Q: The target is a DUF2795 domain-containing protein from Cystobacter.

Target sequence: MDDPAGLVLALTQALRGAVFPLSRSQLVWLARENDAAASLLTRLSGLPEGVFASLAEVERALGVQAGEGTPATVPPPPSPNPR

Starting antibody Fv: VH: EVQLVQSGAEVKKPGESLKISCKGSGYSFPNVIVGWVRQMPGKGLEWMGDINPYNSETTYSEKFKVQVTISADKSISTAYLQWSSLKASDTAMYYCARQIELRGIMVRAGLAYWGQGTLVTVSS VL: DIVMTQTPLSLSVTPGQPASISCRSSQSLSYGGGKAWLHWYLQKPGQSPQLLIYKTKKRFSGVPDRFSGSGSGTDFTLKISRVEAEDVGVYYCSQSLETVPTFGQGTKVEIK

Modelled complex:
């Protein structure tokens, strides 16, 4: 799921029906309702707290986090956002 | 006690403009998608389009995207459906409806609340 | 657009008997399970449509438990376990997946 194109597709499917803006917890809830994979739910849970105005904002936050390398040995909240 | 109250019936001639309204109450209007559904006499339901009043983003059925304009004025909790030039084939009942709200999230998960309908008759 | 096809288009039922309405979509409505974005509406004579079932099988507030929904993928069913006189009207299925929402053509239910 670290492939940017595959991640975008998975996000689009997981967030079907979204009406933005959405908070992190609302993103996770919606993704779970759409049966998103556990790995994607983990990544979404690791996003910074706050409100996302669009799918593009979520994609950017995950793309930046994918490039930053989150330790994989602990089942963390999804990647923290250093910004 | 969510309510959607639509403007009254209209009798128009071909070529005239028309703007009908749908006023929402009993909920936070800007956070709820409101849509429009057409029902031609004796026919089924046709989804026309909807609007997110928070950001004014509209979505249209391909059939209707050049036929009508959907808008909203969130300061008065009102959505609109508008024609610039009516045709006789626009004679129909028009419903506004809003989506169900799940866990504080607005999704397209079912049109839970419907207005009473606005009958539009277009005849020469 | 996703085409929704209902069968039958008309149904005449003796009061107290069950009724079943089928809805088929032109493409899958499931996102990996049985929770598809498929909804059922009833339009009683002279009234606005009302939501009965959302997301395949969830009853909306105030809907009697004689109404139930099921299905997955492309095939969905609305069942009325015991039809009552107040259940007459036209039933519509609808999808609201990421494509443009669409309705089935309707199933008229009458009491005979």
């Amino acid at each position: 799921m670290d492939d940017p194109a595959g991640l975008v597709l998975a996000l689009t499917q997981a967030l079907r029906g979204a009406v933005f803006p959405l908070s992190r917890s609302q993103l996770v809830w919606l993704a779970r309702e759409n049966d998103a994979a556990a790995s994607l739910l983990t990544r979404l849970s690791g996003l910074p707290e706050g409100v996302f105005a669009s799918l593009a904002e979520v994609e950017r936050a995950l793309g930046v986090q994918a490039g930053e390398g989150t330790p994989a040995t602990v089942p963390p909240p999804p990647s923290p956002n250093p910004r | 006690e969510v309510q959607l109250v639509q403007s009254g019936a209209e009798v128009k001639k071909p070529g005239e403009s028309l703007k009908i309204s749908c006023k929402g109450s009993g909920y936070s209007f800007p956070n709820v998608i409101v849509g429009w559904v057409r029902q031609m006499p004796g026919k089924g339901l046709e989804w026309m389009g909807d609007i997110n009043p928070y950001n004014s983003e509209t979505t249209y059925s391909e059939k209707f995207k050049v036929q009508v304009t959907i808008s909203a004025d969130k300061s008065i909790s009102t959505a609109y459906l508008q024609w610039s030039s009516l045709k006789a084939s626009d004679t129909a009942m028009y419903y506004c409806a809003r989506q169900i709200e799940l866990r504080g999230i607005m999704v397209r998960a079912g049109l839970a609340y419907w207005g009473q309908g606005t009958l539009v008759t277009v005849s020469s | 657009d996703i085409v929704m096809t209902q069968t039958p288009l008309s149904l005449s039922v003796t009061p107290g008997q069950p009724a079943s309405i089928s809805c088929r979509s032109s493409q899958s409505l499931s996102y990996g399970g049985g929770k598809a974005w498929l909804h059922w509406y009833l339009q009683k004579p002279g009234q606005s449509p009302q939501l009965l079932i959302y997301k395949t099988k969830k009853r909306f507030s105030g809907v009697p438990d004689r109404f139930s929904g099921s299905g997955s993928g492309t095939d969905f069913t609305l069942k009325i376990s015991r039809v009552e006189a107040e259940d007459v009207g036209v039933y519509y299925c609808s999808q609201s997946l990421e494509t443009v929402p669409t309705f089935g053509q309707g199933t008229k239910v009458e009491i005979k």

Every structure and binding effect here is a computed prediction, not a measurement.

With each chain numbered sequentially, and H: and L: marking the binder's heavy and light chains, how does L:Y31H rate as a replacement?

A: Neutral, most likely. Histidine puts a smaller aromatic ring in CDR-L1, but neither version has a reliably predicted placement on the target. The starting design remains the incumbent, the best so far.

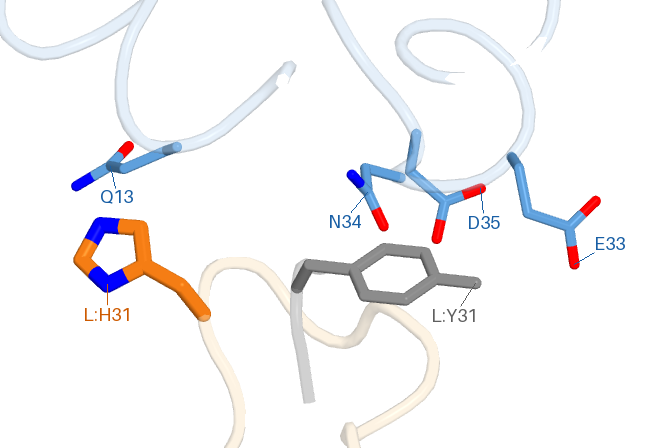
L:Y31H with target Q13, E33, N34 and D35, showing the old side chain in gray, the new one in orange and target residues in blue. Dashes in these pictures mark polar contacts in a single prediction; the text follows the consensus of the predictions, so the two can differ.

Q: Does H:R103S improve binding, or is it a liability?

A: Neither; it's predicted to be neutral. CDR-H3 trades a long, positive side chain for a small polar one, and the binding mode stays unresolved.

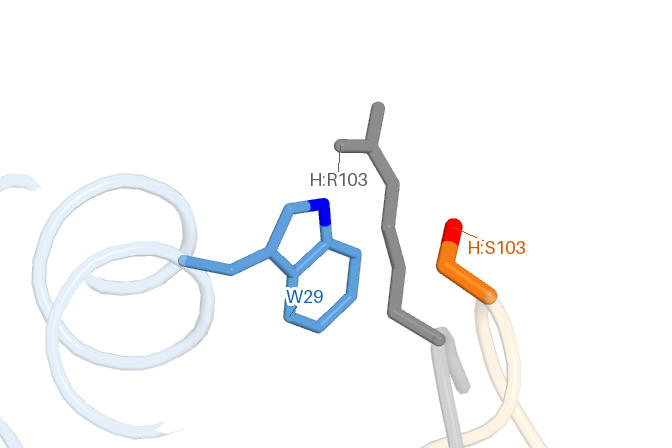
H:R103S with target W29, the old binder laid onto the new pose.

Q: Should H:I105D/L:Y31N be considered a downgrade from the incumbent?

A: Yes, a predicted downgrade. A hydrophobic CDR-H3 residue becomes acidic and the CDR-L1 ring becomes an amide. With no dependable contacts to compare, neither can be singled out.

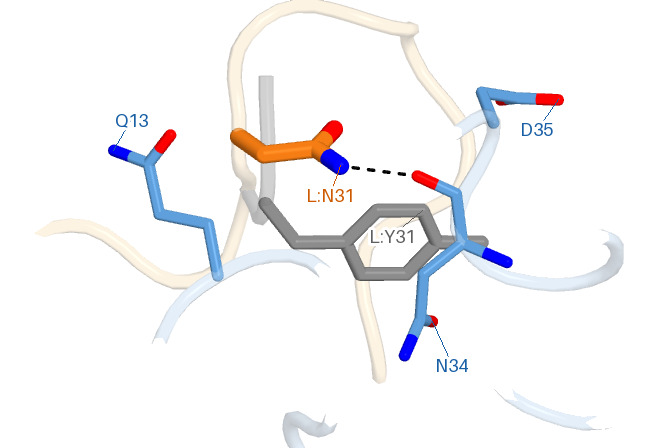
L:Y31N with target Q13, N34 and D35, the old binder laid onto the new pose.

Q: Would H:R103Q/H:M106T disrupt binding?

A: No, predicted binding looks undisturbed. This variant does settle into a defined position, with CDR-H3 resting H:Q103 against target W29 and H:T106 against target V19. Those contacts bring no clear advantage, so the pair is not kept.

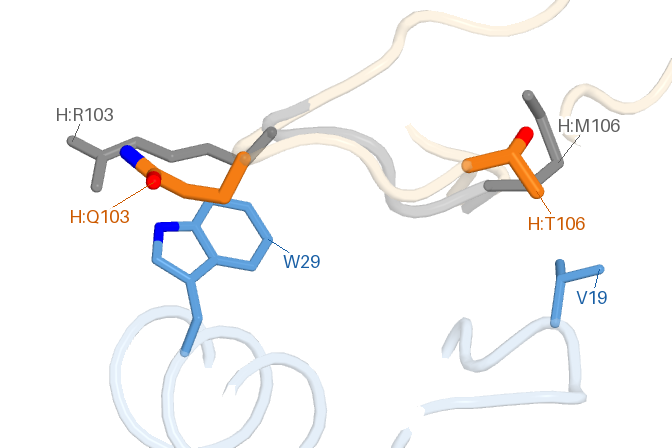
H:R103Q/H:M106T with target V19 and W29.

Q: How does H:A109M rate?

A: Probably neutral. Methionine adds hydrophobic bulk to CDR-H3, but the modelled complex is too uncertain to show whether it meets the target.

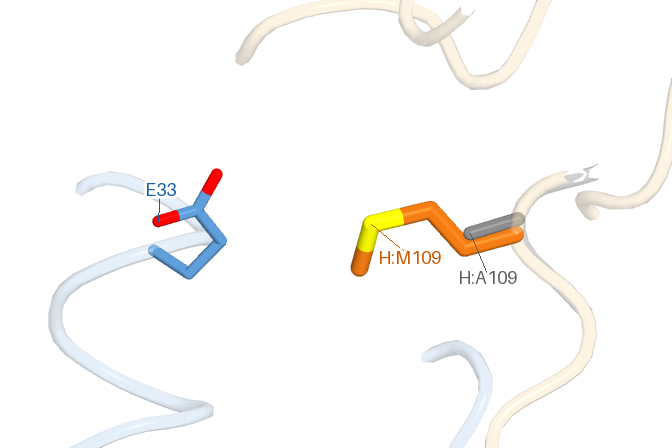
H:A109M with target E33.

Q: Is H:R103L/H:R108Q an improvement or a liability?

A: It's a predicted liability. CDR-H3 loses two positive charges, but neither design docks convincingly, so contacts cannot explain the decline.

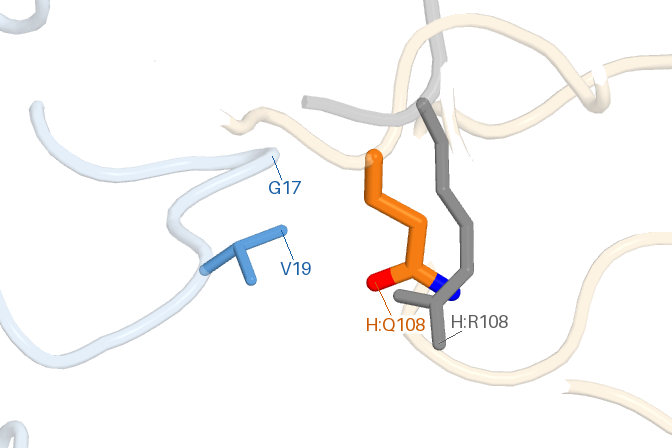
H:R108Q with target G17 and V19.

Q: Is L:Y31V a step down from the incumbent?

A: No, essentially a lateral move in the predictions. A small, branched hydrophobic side chain leaves the binding mode as uncertain as tyrosine does.

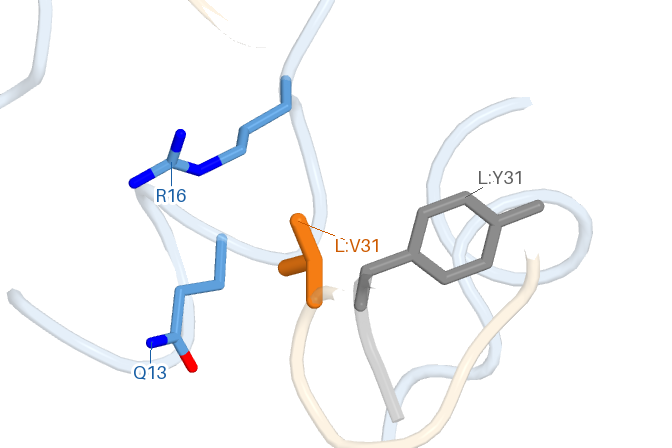
L:Y31V with target Q13 and R16, the old binder laid onto the new pose.

Q: Would L:Y31T disrupt binding?

A: No, computed binding is about the same. Threonine offers a hydroxyl on a valine-sized side chain, and still no clear interface emerges.

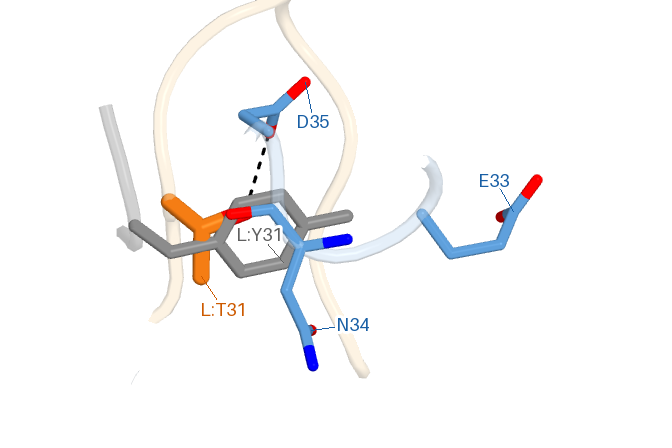
L:Y31T with target E33, N34 and D35.

Q: How does L:Y31D rate?

A: Strongly beneficial, by prediction, and it becomes the incumbent. The complex now has a defined arrangement, in which L:D31 lies against target R16, forms a salt bridge with it and makes a backbone hydrogen bond to target Q13. Histidine, valine and threonine bring no gain here, which suggests that the negative charge matters more than removing tyrosine's bulk.

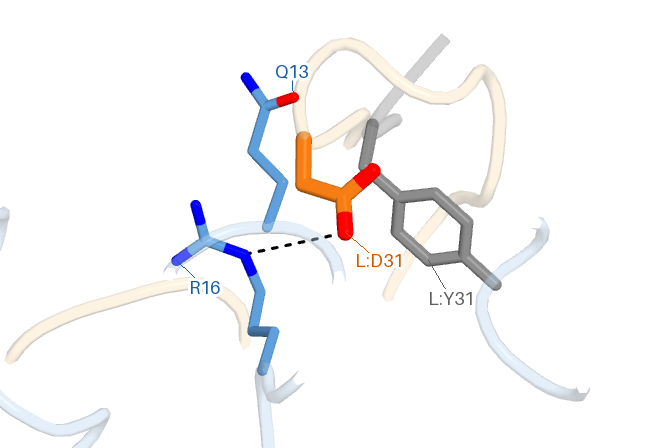
L:Y31D with target Q13 and R16, the old binder laid onto the new pose.

Q: Does H:R108K/L:K35S improve binding, or is it a liability?

A: It's a severe predicted liability. In the incumbent, H:R108 sits against target G17 with a hydrogen bond between their backbones, while L:K35 in CDR-L1 forms a salt bridge with target D35. The variant has no reliable placement. Serine cannot supply that bridge, a plausible cause, although this trial does not separate the replacements.

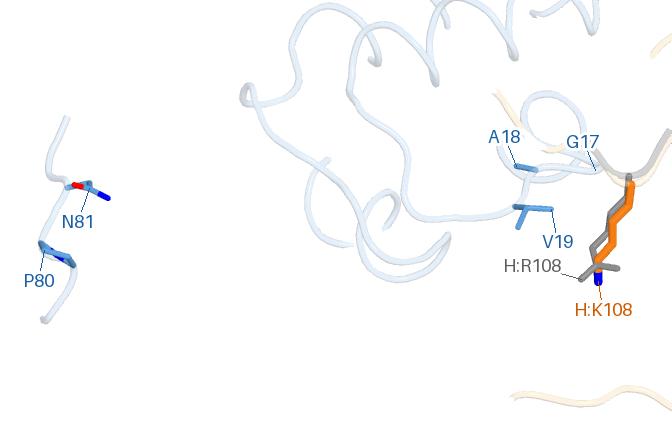
H:R108K with target G17, A18, V19, P80 and N81.

Q: Should H:R108K/L:L97F be considered a downgrade?

A: No, a predicted upgrade, and both replacements join the incumbent. H:K108 keeps arginine's charge and its contacts with target G17, and also touches target V19. In CDR-L3, L:F97 lies against target R16 and makes a backbone hydrogen bond to it, as leucine does. An aromatic ring may suit arginine's flat, charged group, but either replacement could account for the gain. Lysine's acceptability here also points toward L:K35S as the problem in the previous trial.

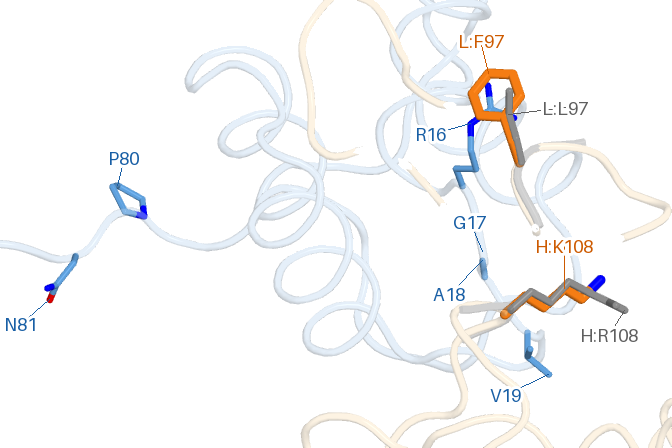
H:R108K/L:L97F with target R16, G17, A18, V19, P80 and N81.

Q: Would H:N52D disrupt binding?

A: Yes, predicted binding is badly disrupted. H:N52 in CDR-H2 forms a hydrogen bond to the backbone of target F20, whereas with aspartate the whole arrangement becomes uncertain. The side chains are similar in size, so the likely cause is losing the amide's hydrogen-bond donor or putting a charge against that backbone.

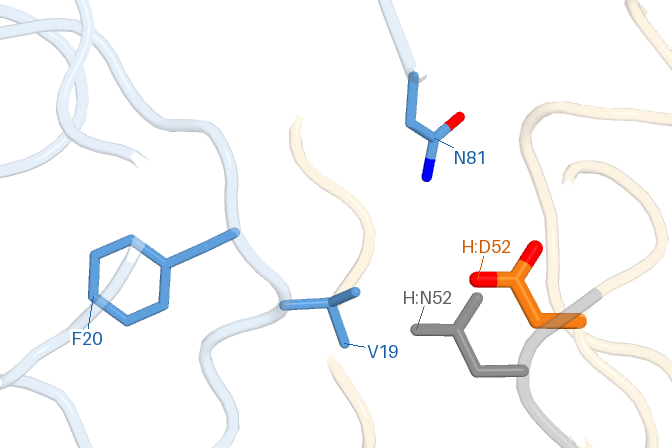
H:N52D with target V19, F20 and N81.

Q: How does L:K35Y rate?

A: Harmful, most likely. The salt bridge to target D35 disappears, and tyrosine finds no lasting contact. Neighbouring L:G34 gains a backbone hydrogen bond to that same aspartate, apparently too little to compensate. This single replacement supports a role for the positive charge.

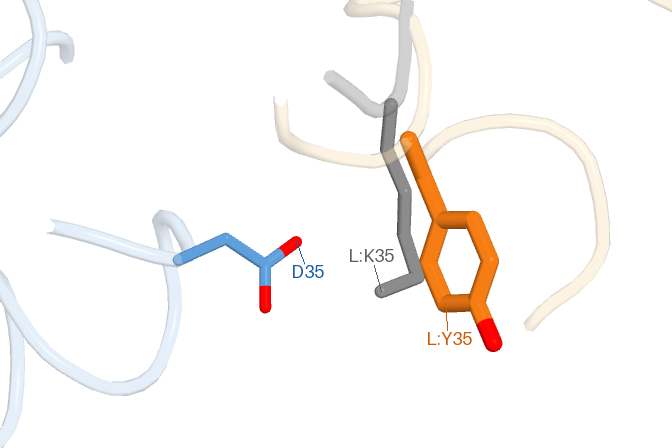
L:K35Y with target D35.

Q: Is H:N52M/L:K55L an improvement or a liability?

A: It's a major predicted liability, and the variant no longer docks in a defined way. The incumbent has hydrogen bonds from H:N52 to the backbone of target F20 and from L:K55, in CDR-L2, to target N34. Hydrophobic side chains cannot reproduce these, which probably explains the loss, though each one's share is unknown.

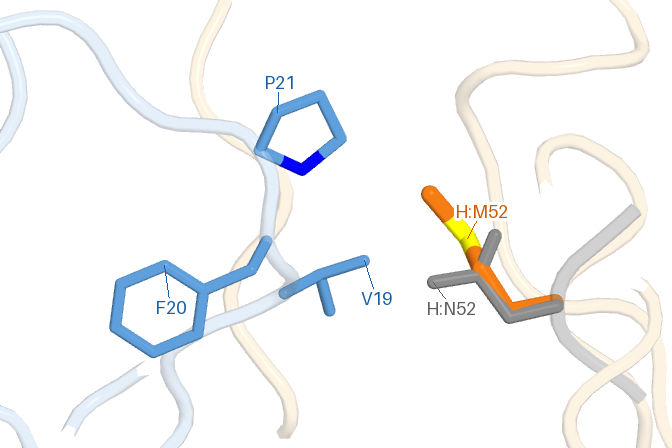
H:N52M with target V19, F20 and P21, the variant laid onto the earlier design's pose.

Q: Is H:Y54V/H:R103V a downgrade from the incumbent?

A: Yes, a large predicted downgrade. H:V54 in CDR-H2 still touches target P21 and H:V103 still touches target W29, so the contact partners alone don't explain it. Valine may cover those rings less fully than a broad tyrosine or a long arginine.

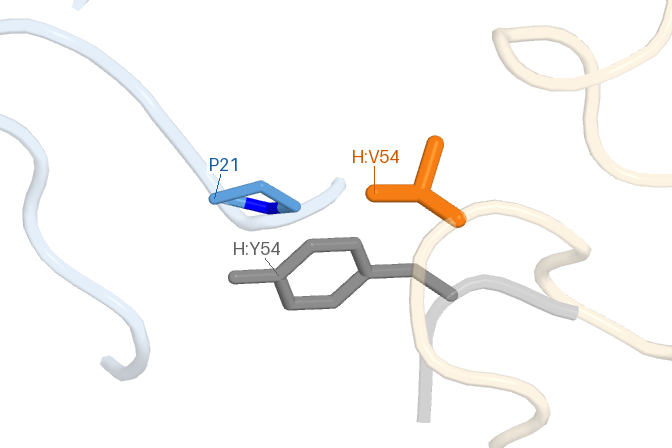
H:Y54V with target P21.

Q: Would L:G32S disrupt binding?

A: No, it enhances predicted binding and is carried forward. Neither glycine nor serine holds a persistent contact with the target, so there is no direct explanation. Serine might stiffen CDR-L1 beside L:D31, but that is conjecture.

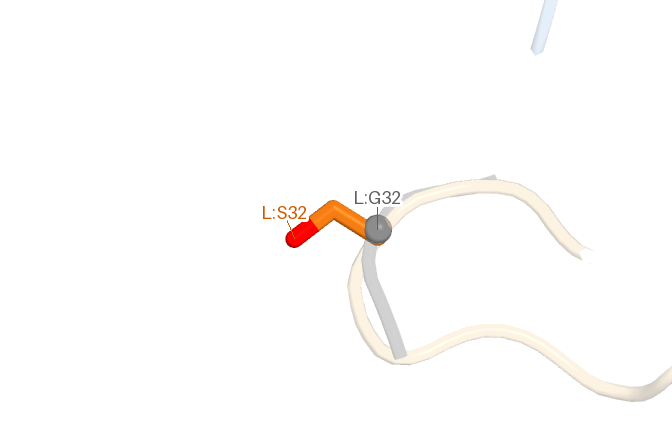
L:G32S, with no target residue close enough to be drawn.

Q: Which design is best overall?

A: The one carrying H:R108K/L:Y31D/L:G32S/L:L97F. It is predicted to bind far better than the starting design, with a well-defined interface.

Its sequence is: VH: EVQLVQSGAEVKKPGESLKISCKGSGYSFPNVIVGWVRQMPGKGLEWMGDINPYNSETTYSEKFKVQVTISADKSISTAYLQWSSLKASDTAMYYCARQIELRGIMVKAGLAYWGQGTLVTVSS VL: DIVMTQTPLSLSVTPGQPASISCRSSQSLSDSGGKAWLHWYLQKPGQSPQLLIYKTKKRFSGVPDRFSGSGSGTDFTLKISRVEAEDVGVYYCSQSFETVPTFGQGTKVEIK

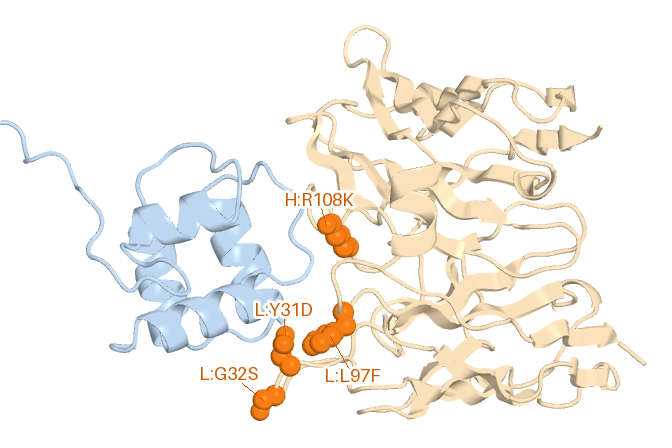
The whole final complex, with the target in pale blue, the binder in pale orange and side chains that differ from the start as orange spheres.

Q: What does this target want from a binder?

A: The predictions favor complementary charges in CDR-L1: aspartate at L:31 for target R16, the clearest gain from a single replacement, and lysine at L:35 for target D35. Aromatic side chains also gather at target R16, namely L:F97 and the framework residue L:W37, which reaches target G17 too. At L:32, serine is preferred to glycine despite making no lasting contact.

On the heavy chain, they favor asparagine at H:52 for the backbone of target F20. H:108 bonds backbone to backbone with target G17 as either arginine or lysine. Much of the remaining interface is hydrophobic: H:I33 and H:M106 meet target V19, H:L102 meets target W29, H:I105 spans target L22, Q26 and W29, and H:V107 touches target G17 and L30, though no trial isolates these positions. Large side chains appear useful at H:Y54, against target P21 and A53, and at H:R103, against target W29, with the caveat that the evidence comes from changing them together.

The predictions argue against removing the positive charge at L:35, making H:52 acidic, turning H:52 and L:55 hydrophobic together, or shrinking both H:54 and H:103 to valine.